# Interface edits to a minibinder against a NIPSNAP domain-containing protein

The starting design was a helical minibinder of 63 residues, modelled against a NIPSNAP domain-containing protein from Sphingomonadaceae. Its fifth helix lay against the target's helices, and its C-terminus reached the neighbouring strands.

Target sequence (possibly a single domain of the protein): MLAAALAALPLSFTCAAPAFAQASSYTPGSFWDVTGIKFKEGGAEKYLDWVATEWKKQQEFAKSKGWIEDYQVLANTYPRNGEPDIYLMTKYRSVPDAAEQARRAAAFEAFVKMDPHQADAQMAETRTPLRTIMSTTQLQEVKLK

Starting binder sequence: EIDELLRKENPPEIYRYLMQHPHLLADEKSRKRMREIAEALKDKNPEKAEAIDALVRLYIFQH

On binder helix 5, L58, I60 and F61 met a largely nonpolar surface that included target A105, F108, V112 and A119. Binder R31 and R35 formed salt bridges with target D120, and binder R57 paired with target E109. All structures and outcomes here were predicted by computation, with attention to the interface, and none was measured. Each mutant was made from the baseline, meaning the best design up to that point, and compared with it.

1. P22V replaced a proline in binder helix 3 that only grazed target T136. Carrying this edit, the design was predicted to bind more weakly than the baseline, and it was dropped. The mutant could not be placed reliably on the target. Since proline made so little contact, its value may have lain in shaping the binder's backbone.

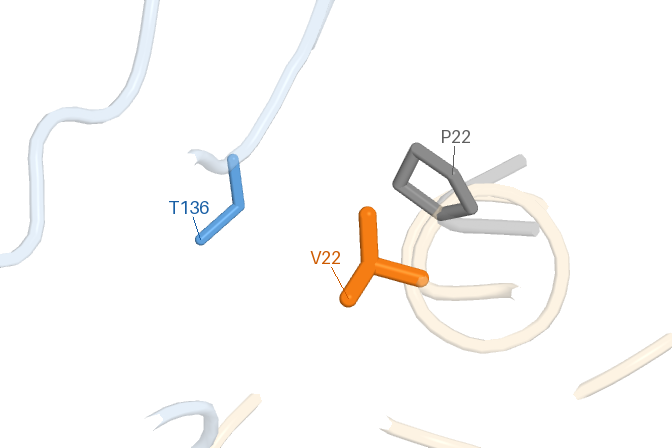
P22V beside target T136, with the old side chain in gray, the new one in orange and the target in blue. Only one of the repeated predictions is pictured each time, with dashes for its possible hydrogen bonds; only those that persist from model to model count as bonds in the text.

2. Y59L changed a helix 5 tyrosine that rested on target I133, a strand residue. Where this edit was made, predicted affinity fell steeply, so tyrosine stayed. No trustworthy binding pose emerged. Leucine is shorter and lacks both ring and hydroxyl, so it may have been unable to bridge from the helix to the target's strands.

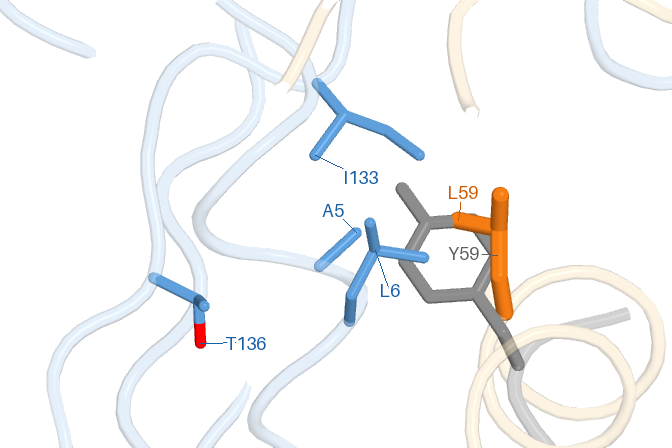
Y59L with target A5, L6, I133 and T136.

3. R31Q neutralised a helix 4 arginine that formed a salt bridge with target D120. Against the baseline, the mutant roughly tied on predicted affinity and was not kept. Q31 found no stable partner and the binder shifted, bringing its Y59 onto target T136 while losing some packing on target A98 and A102. The bridge seemed dispensable, perhaps because binder R35 paired with the same aspartate.

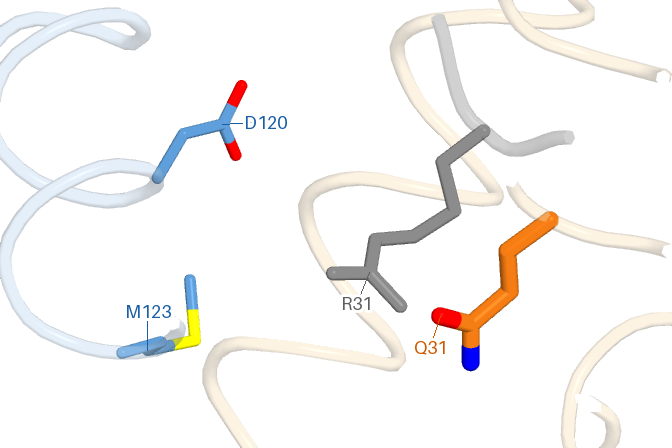
R31Q with target D120 and M123.

4. E50K reversed the charge of a helix 5 glutamate lying against target A102. The takeaway was that modelled binding deteriorated, and the edit was discarded. K50 made no lasting contact and the pose moved. Binder Q62 met target L2, but binder P11 and A54 left target A98 and A102, and binder R31 lost its salt bridge. The positive charge may have unsettled how the binder sat.

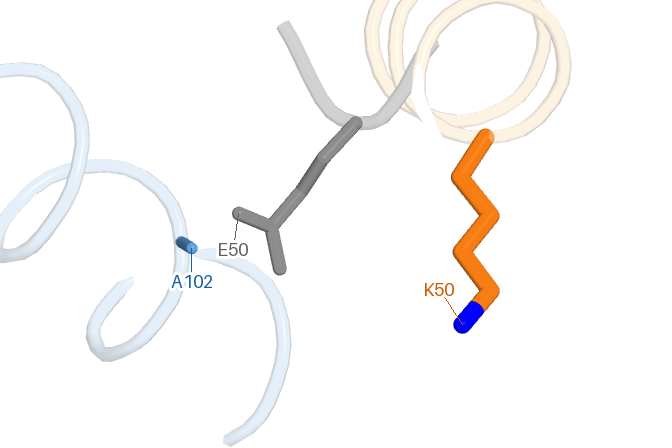
E50K with target A102.

5. Q62L put leucine near the end of helix 5, where glutamine had brushed target W50, W55, Q58 and F108. Carrying it, the design was expected to be a weaker binder, so the baseline stood. The prediction gave no dependable pose. Although the aromatic neighbours might seem to invite a hydrophobic residue, glutamine's polar amide may have suited the site better.

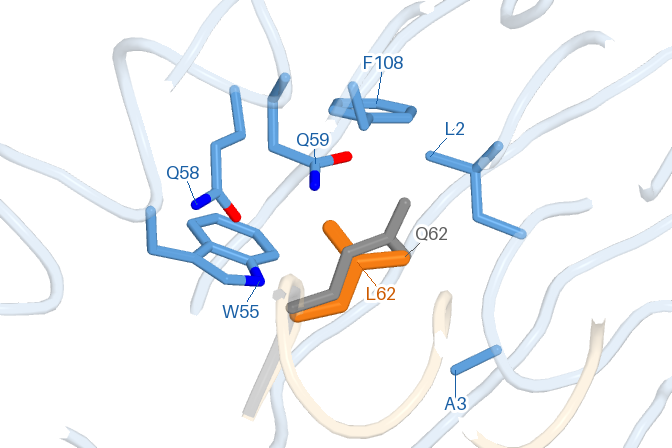
Q62L with nearby target residues, including W55, Q58, Q59 and F108.

6. Q62M exchanged the same lightly contacting glutamine for flexible, unbranched methionine. With this edit, computed affinity slipped, and glutamine was retained. The binder's placement was again uncertain. Methionine is close to glutamine in size, which suggested that lost polarity mattered more than leucine's branched shape.

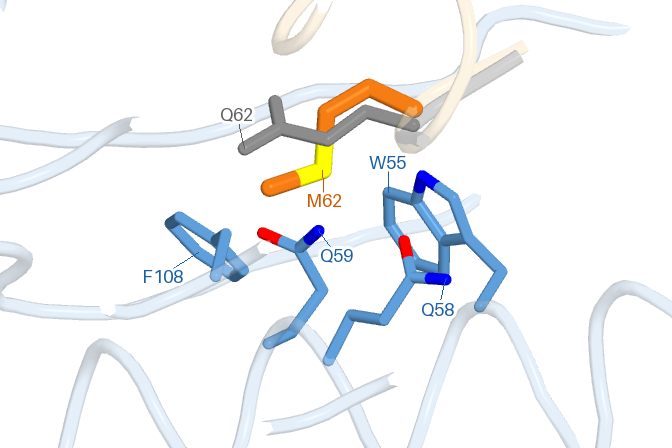
Q62M with target W55, Q58, Q59 and F108.

7. A26E placed a longer, acidic side chain in helix 3, where alanine had touched target I133. Against the baseline, the mutant won on predicted affinity and became the new baseline. E26 lay against target I133 and S135 and hydrogen-bonded to both the backbone and side chain of T136, which binder Y59 now also contacted. Glutamate probably helped by reaching polar groups on the strand that alanine could not.

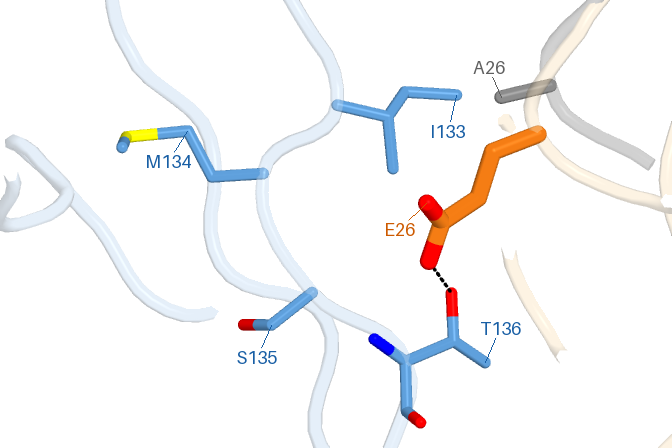
A26E with target I133, M134, S135 and T136.

8. F61I altered a helix 5 residue whose ring sat among target F108, E109, V112 and A119 and which made a backbone hydrogen bond with target Q58. The upshot was that predicted binding improved, and the edit joined A26E in the baseline. I61 kept all those partners except A119. Elsewhere, binder M19 gained a backbone hydrogen bond with target T136 and packing on T137 and Q138, while binder E26 and Y59 lost their hydrogen bonds to T136. A more compact side chain that was still hydrophobic may have let the binder settle differently against the strand.

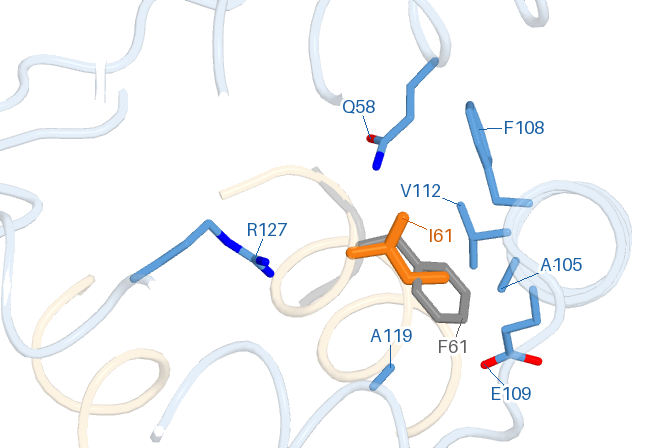
F61I among target residues including Q58, F108, E109, V112 and A119.

9. Q62N shortened the binder glutamine, which by now leaned on target F108. Carrying this edit, the design was predicted to bind about as well as the baseline, which stayed unchanged. N62 hydrogen-bonded to target Q58 and Q59, while binder I61 lost touch with target V112. Taken with the leucine and methionine mutants, this pointed to a preference for an amide of either length.

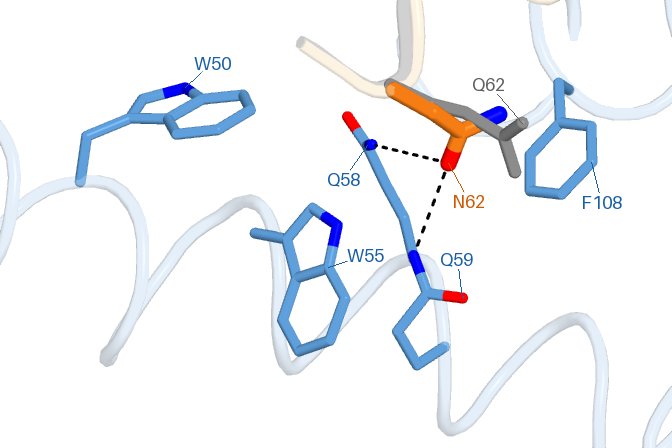
Q62N with target W50, W55, Q58, Q59 and F108.

10. I60V trimmed a helix 5 isoleucine that contacted target A119, D120 and M123 and made a backbone hydrogen bond with target R127. Where the edit was made, modelled affinity climbed, and it was carried forward. V60 kept the same partners, and binder Q62 came away from target F108. The smaller residue may have fitted more easily, but the contacts did not explain the gain.

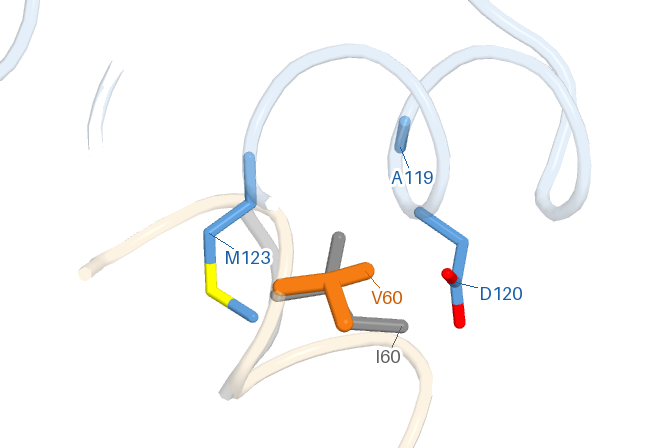
I60V with target A119, D120 and M123.

11. I61F restored phenylalanine, now next to binder V60, where isoleucine had nestled against target F108, E109 and V112. Against the baseline, this mutant lost on computed affinity, and isoleucine remained. The ring kept those contacts and the backbone bond with target Q58, and it regained target A119. Touching more of the target was apparently no advantage, possibly because the ring crowded the site.

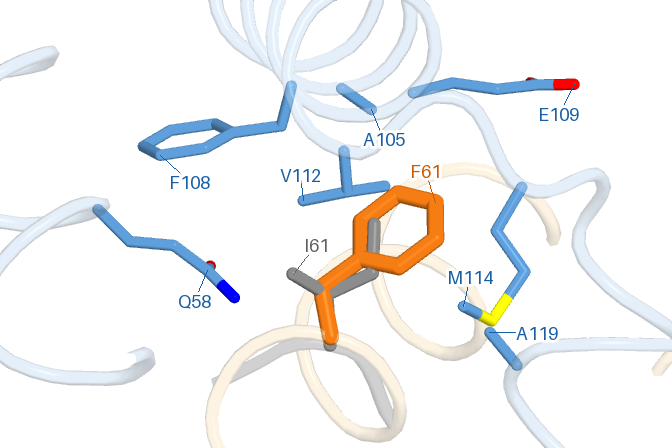
I61F among target residues including F108, E109, V112, M114 and A119.

12. I61H put a polar ring in place of that same isoleucine, against target F108, E109 and V112. The takeaway was that predicted binding deteriorated sharply, and the edit was rejected. H61 held on to target Q58, F108 and E109 but lost V112. Partly burying histidine's nitrogens would cost them their bonds to water, a plausible penalty on this mostly hydrophobic patch.

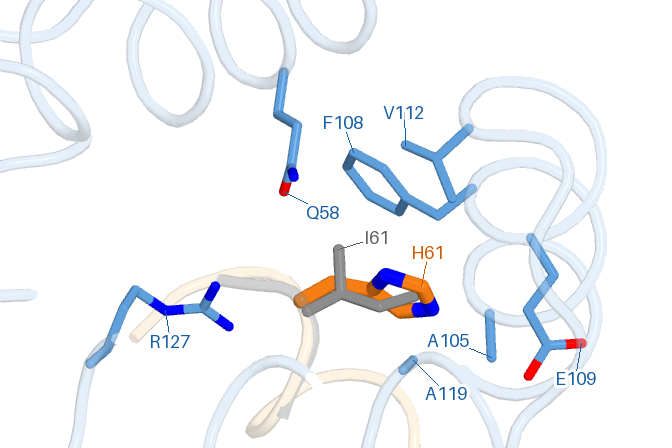
I61H among target residues including Q58, F108, E109 and V112.

13. E50D shortened the helix 5 glutamate, then in contact with target A98 and A102. Carrying it, the design was expected to bind much like the baseline, and it was not adopted. D50 had no persistent contact with the target. Lysine had also lost contact here, so its poorer result more likely reflected the reversed charge than the missing packing.

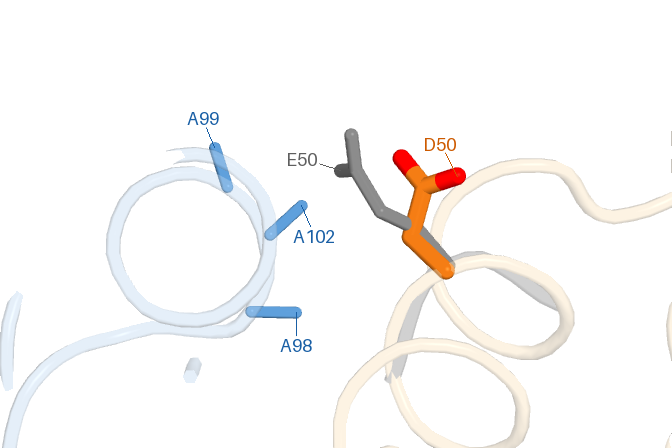
E50D with target A98, A99 and A102.

14. H63N changed the binder's terminal loop residue, which lay on target T35 and I133, hydrogen-bonded to T35, and made backbone hydrogen bonds with target Y47, R127 and R131. With this edit, predicted affinity was essentially preserved, and the baseline kept histidine. N63 gave up T35 but retained I133 and the backbone bonds. Those bonds may have mattered more than the ring.

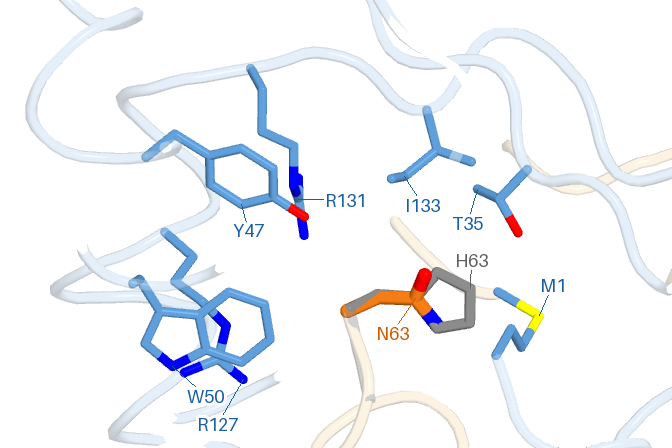
H63N with target residues including T35, Y47, R127, R131 and I133.

15. E47K reversed the charge of a helix 5 glutamate that scarcely reached target A98. Against the baseline, the mutant came out about level on modelled affinity and was set aside. K47 did not engage the target consistently. This position was probably too peripheral for its charge to matter.

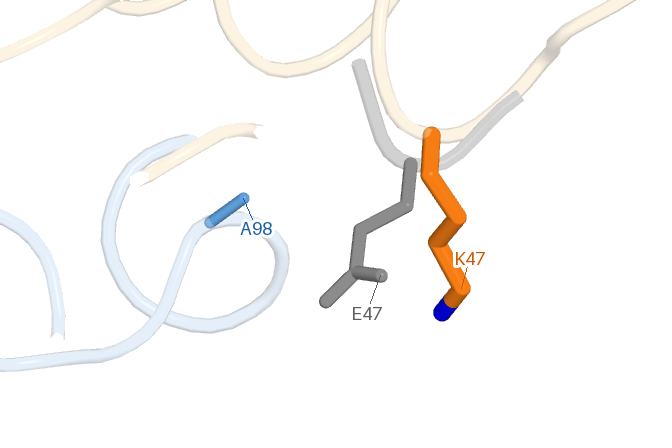
E47K with target A98.

16. P22K replaced the helix 3 proline, which now sat against target S135. The result was that predicted binding worsened greatly, so proline was kept. K22 formed a salt bridge with target D33 and touched T136, but the binder moved. Its Y15 gained contacts with target V95, P96 and A98, while its P11 left A98 and its M19 lost the bond to target T136 and the packing on Q138. As with valine, removing proline may have disturbed the local backbone, at a cost the salt bridge did not repay.

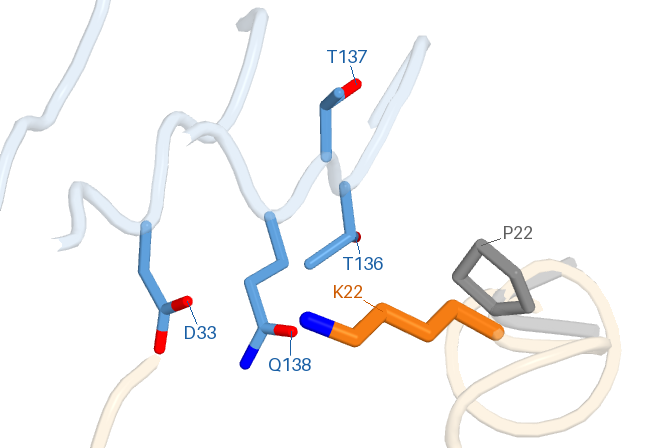
P22K with target D33, T136, T137 and Q138, the old binder laid onto the new pose.

17. R57W substituted tryptophan for a helix 5 arginine that lay along target A105, E109 and P116 and formed a salt bridge with E109. Carrying it, the design was predicted to be a weaker binder than the baseline, and arginine stayed. W57 hydrogen-bonded to the backbone of target A105 and spread onto V112, M114 and A119. Among other changes, binder E26 traded packing on target I133 for a hydrogen bond to T128, and binder A54 left target Q101. The broader packing apparently did not make up for the lost charge pair and these rearrangements.

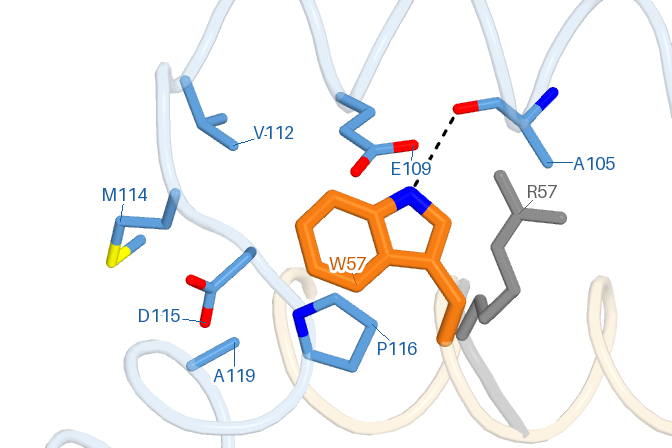
R57W with target residues including A105, E109, V112, M114 and P116.

The best design overall carried A26E, I60V and F61I. It was predicted to bind far better than the starting design, and its interface was modelled with confidence.

Final binder sequence: EIDELLRKENPPEIYRYLMQHPHLLEDEKSRKRMREIAEALKDKNPEKAEAIDALVRLYVIQH

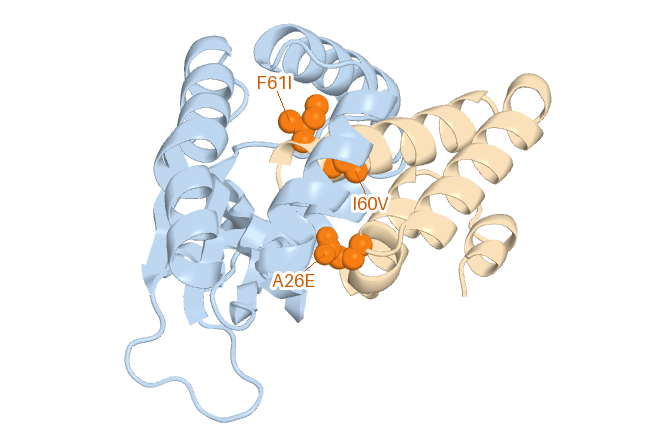
The final complex, with the target in pale blue, the binder in pale orange and the side chains changed from the start as orange spheres.

For this target, the predictions favoured a binder helix that presented compact hydrophobic side chains to the target's helices. Valine suited binder position 60, against target A119 and M123, and isoleucine suited position 61, against target F108 and V112. Around them, the preferred binder residues were arginine at 57, paired with target E109, tyrosine at 59 and an amide at 62. Toward the target's strands, the models favoured proline at binder position 22 and glutamate at 26, which in the final complex formed a salt bridge with target R131. Backbone hydrogen bonds involving binder positions 19 and 63 completed that side of the interface.

Binder positions 31, 47 and 63 tolerated the substitutions tried, and 50 accepted either acidic residue. The predictions argued against replacing the proline at 22 and against lysine at 50, tryptophan at 57, leucine at 59, a ring at 61 or a hydrophobic side chain at 62. They also gave little reason to pursue extra contacts at the expense of the binder's existing fit.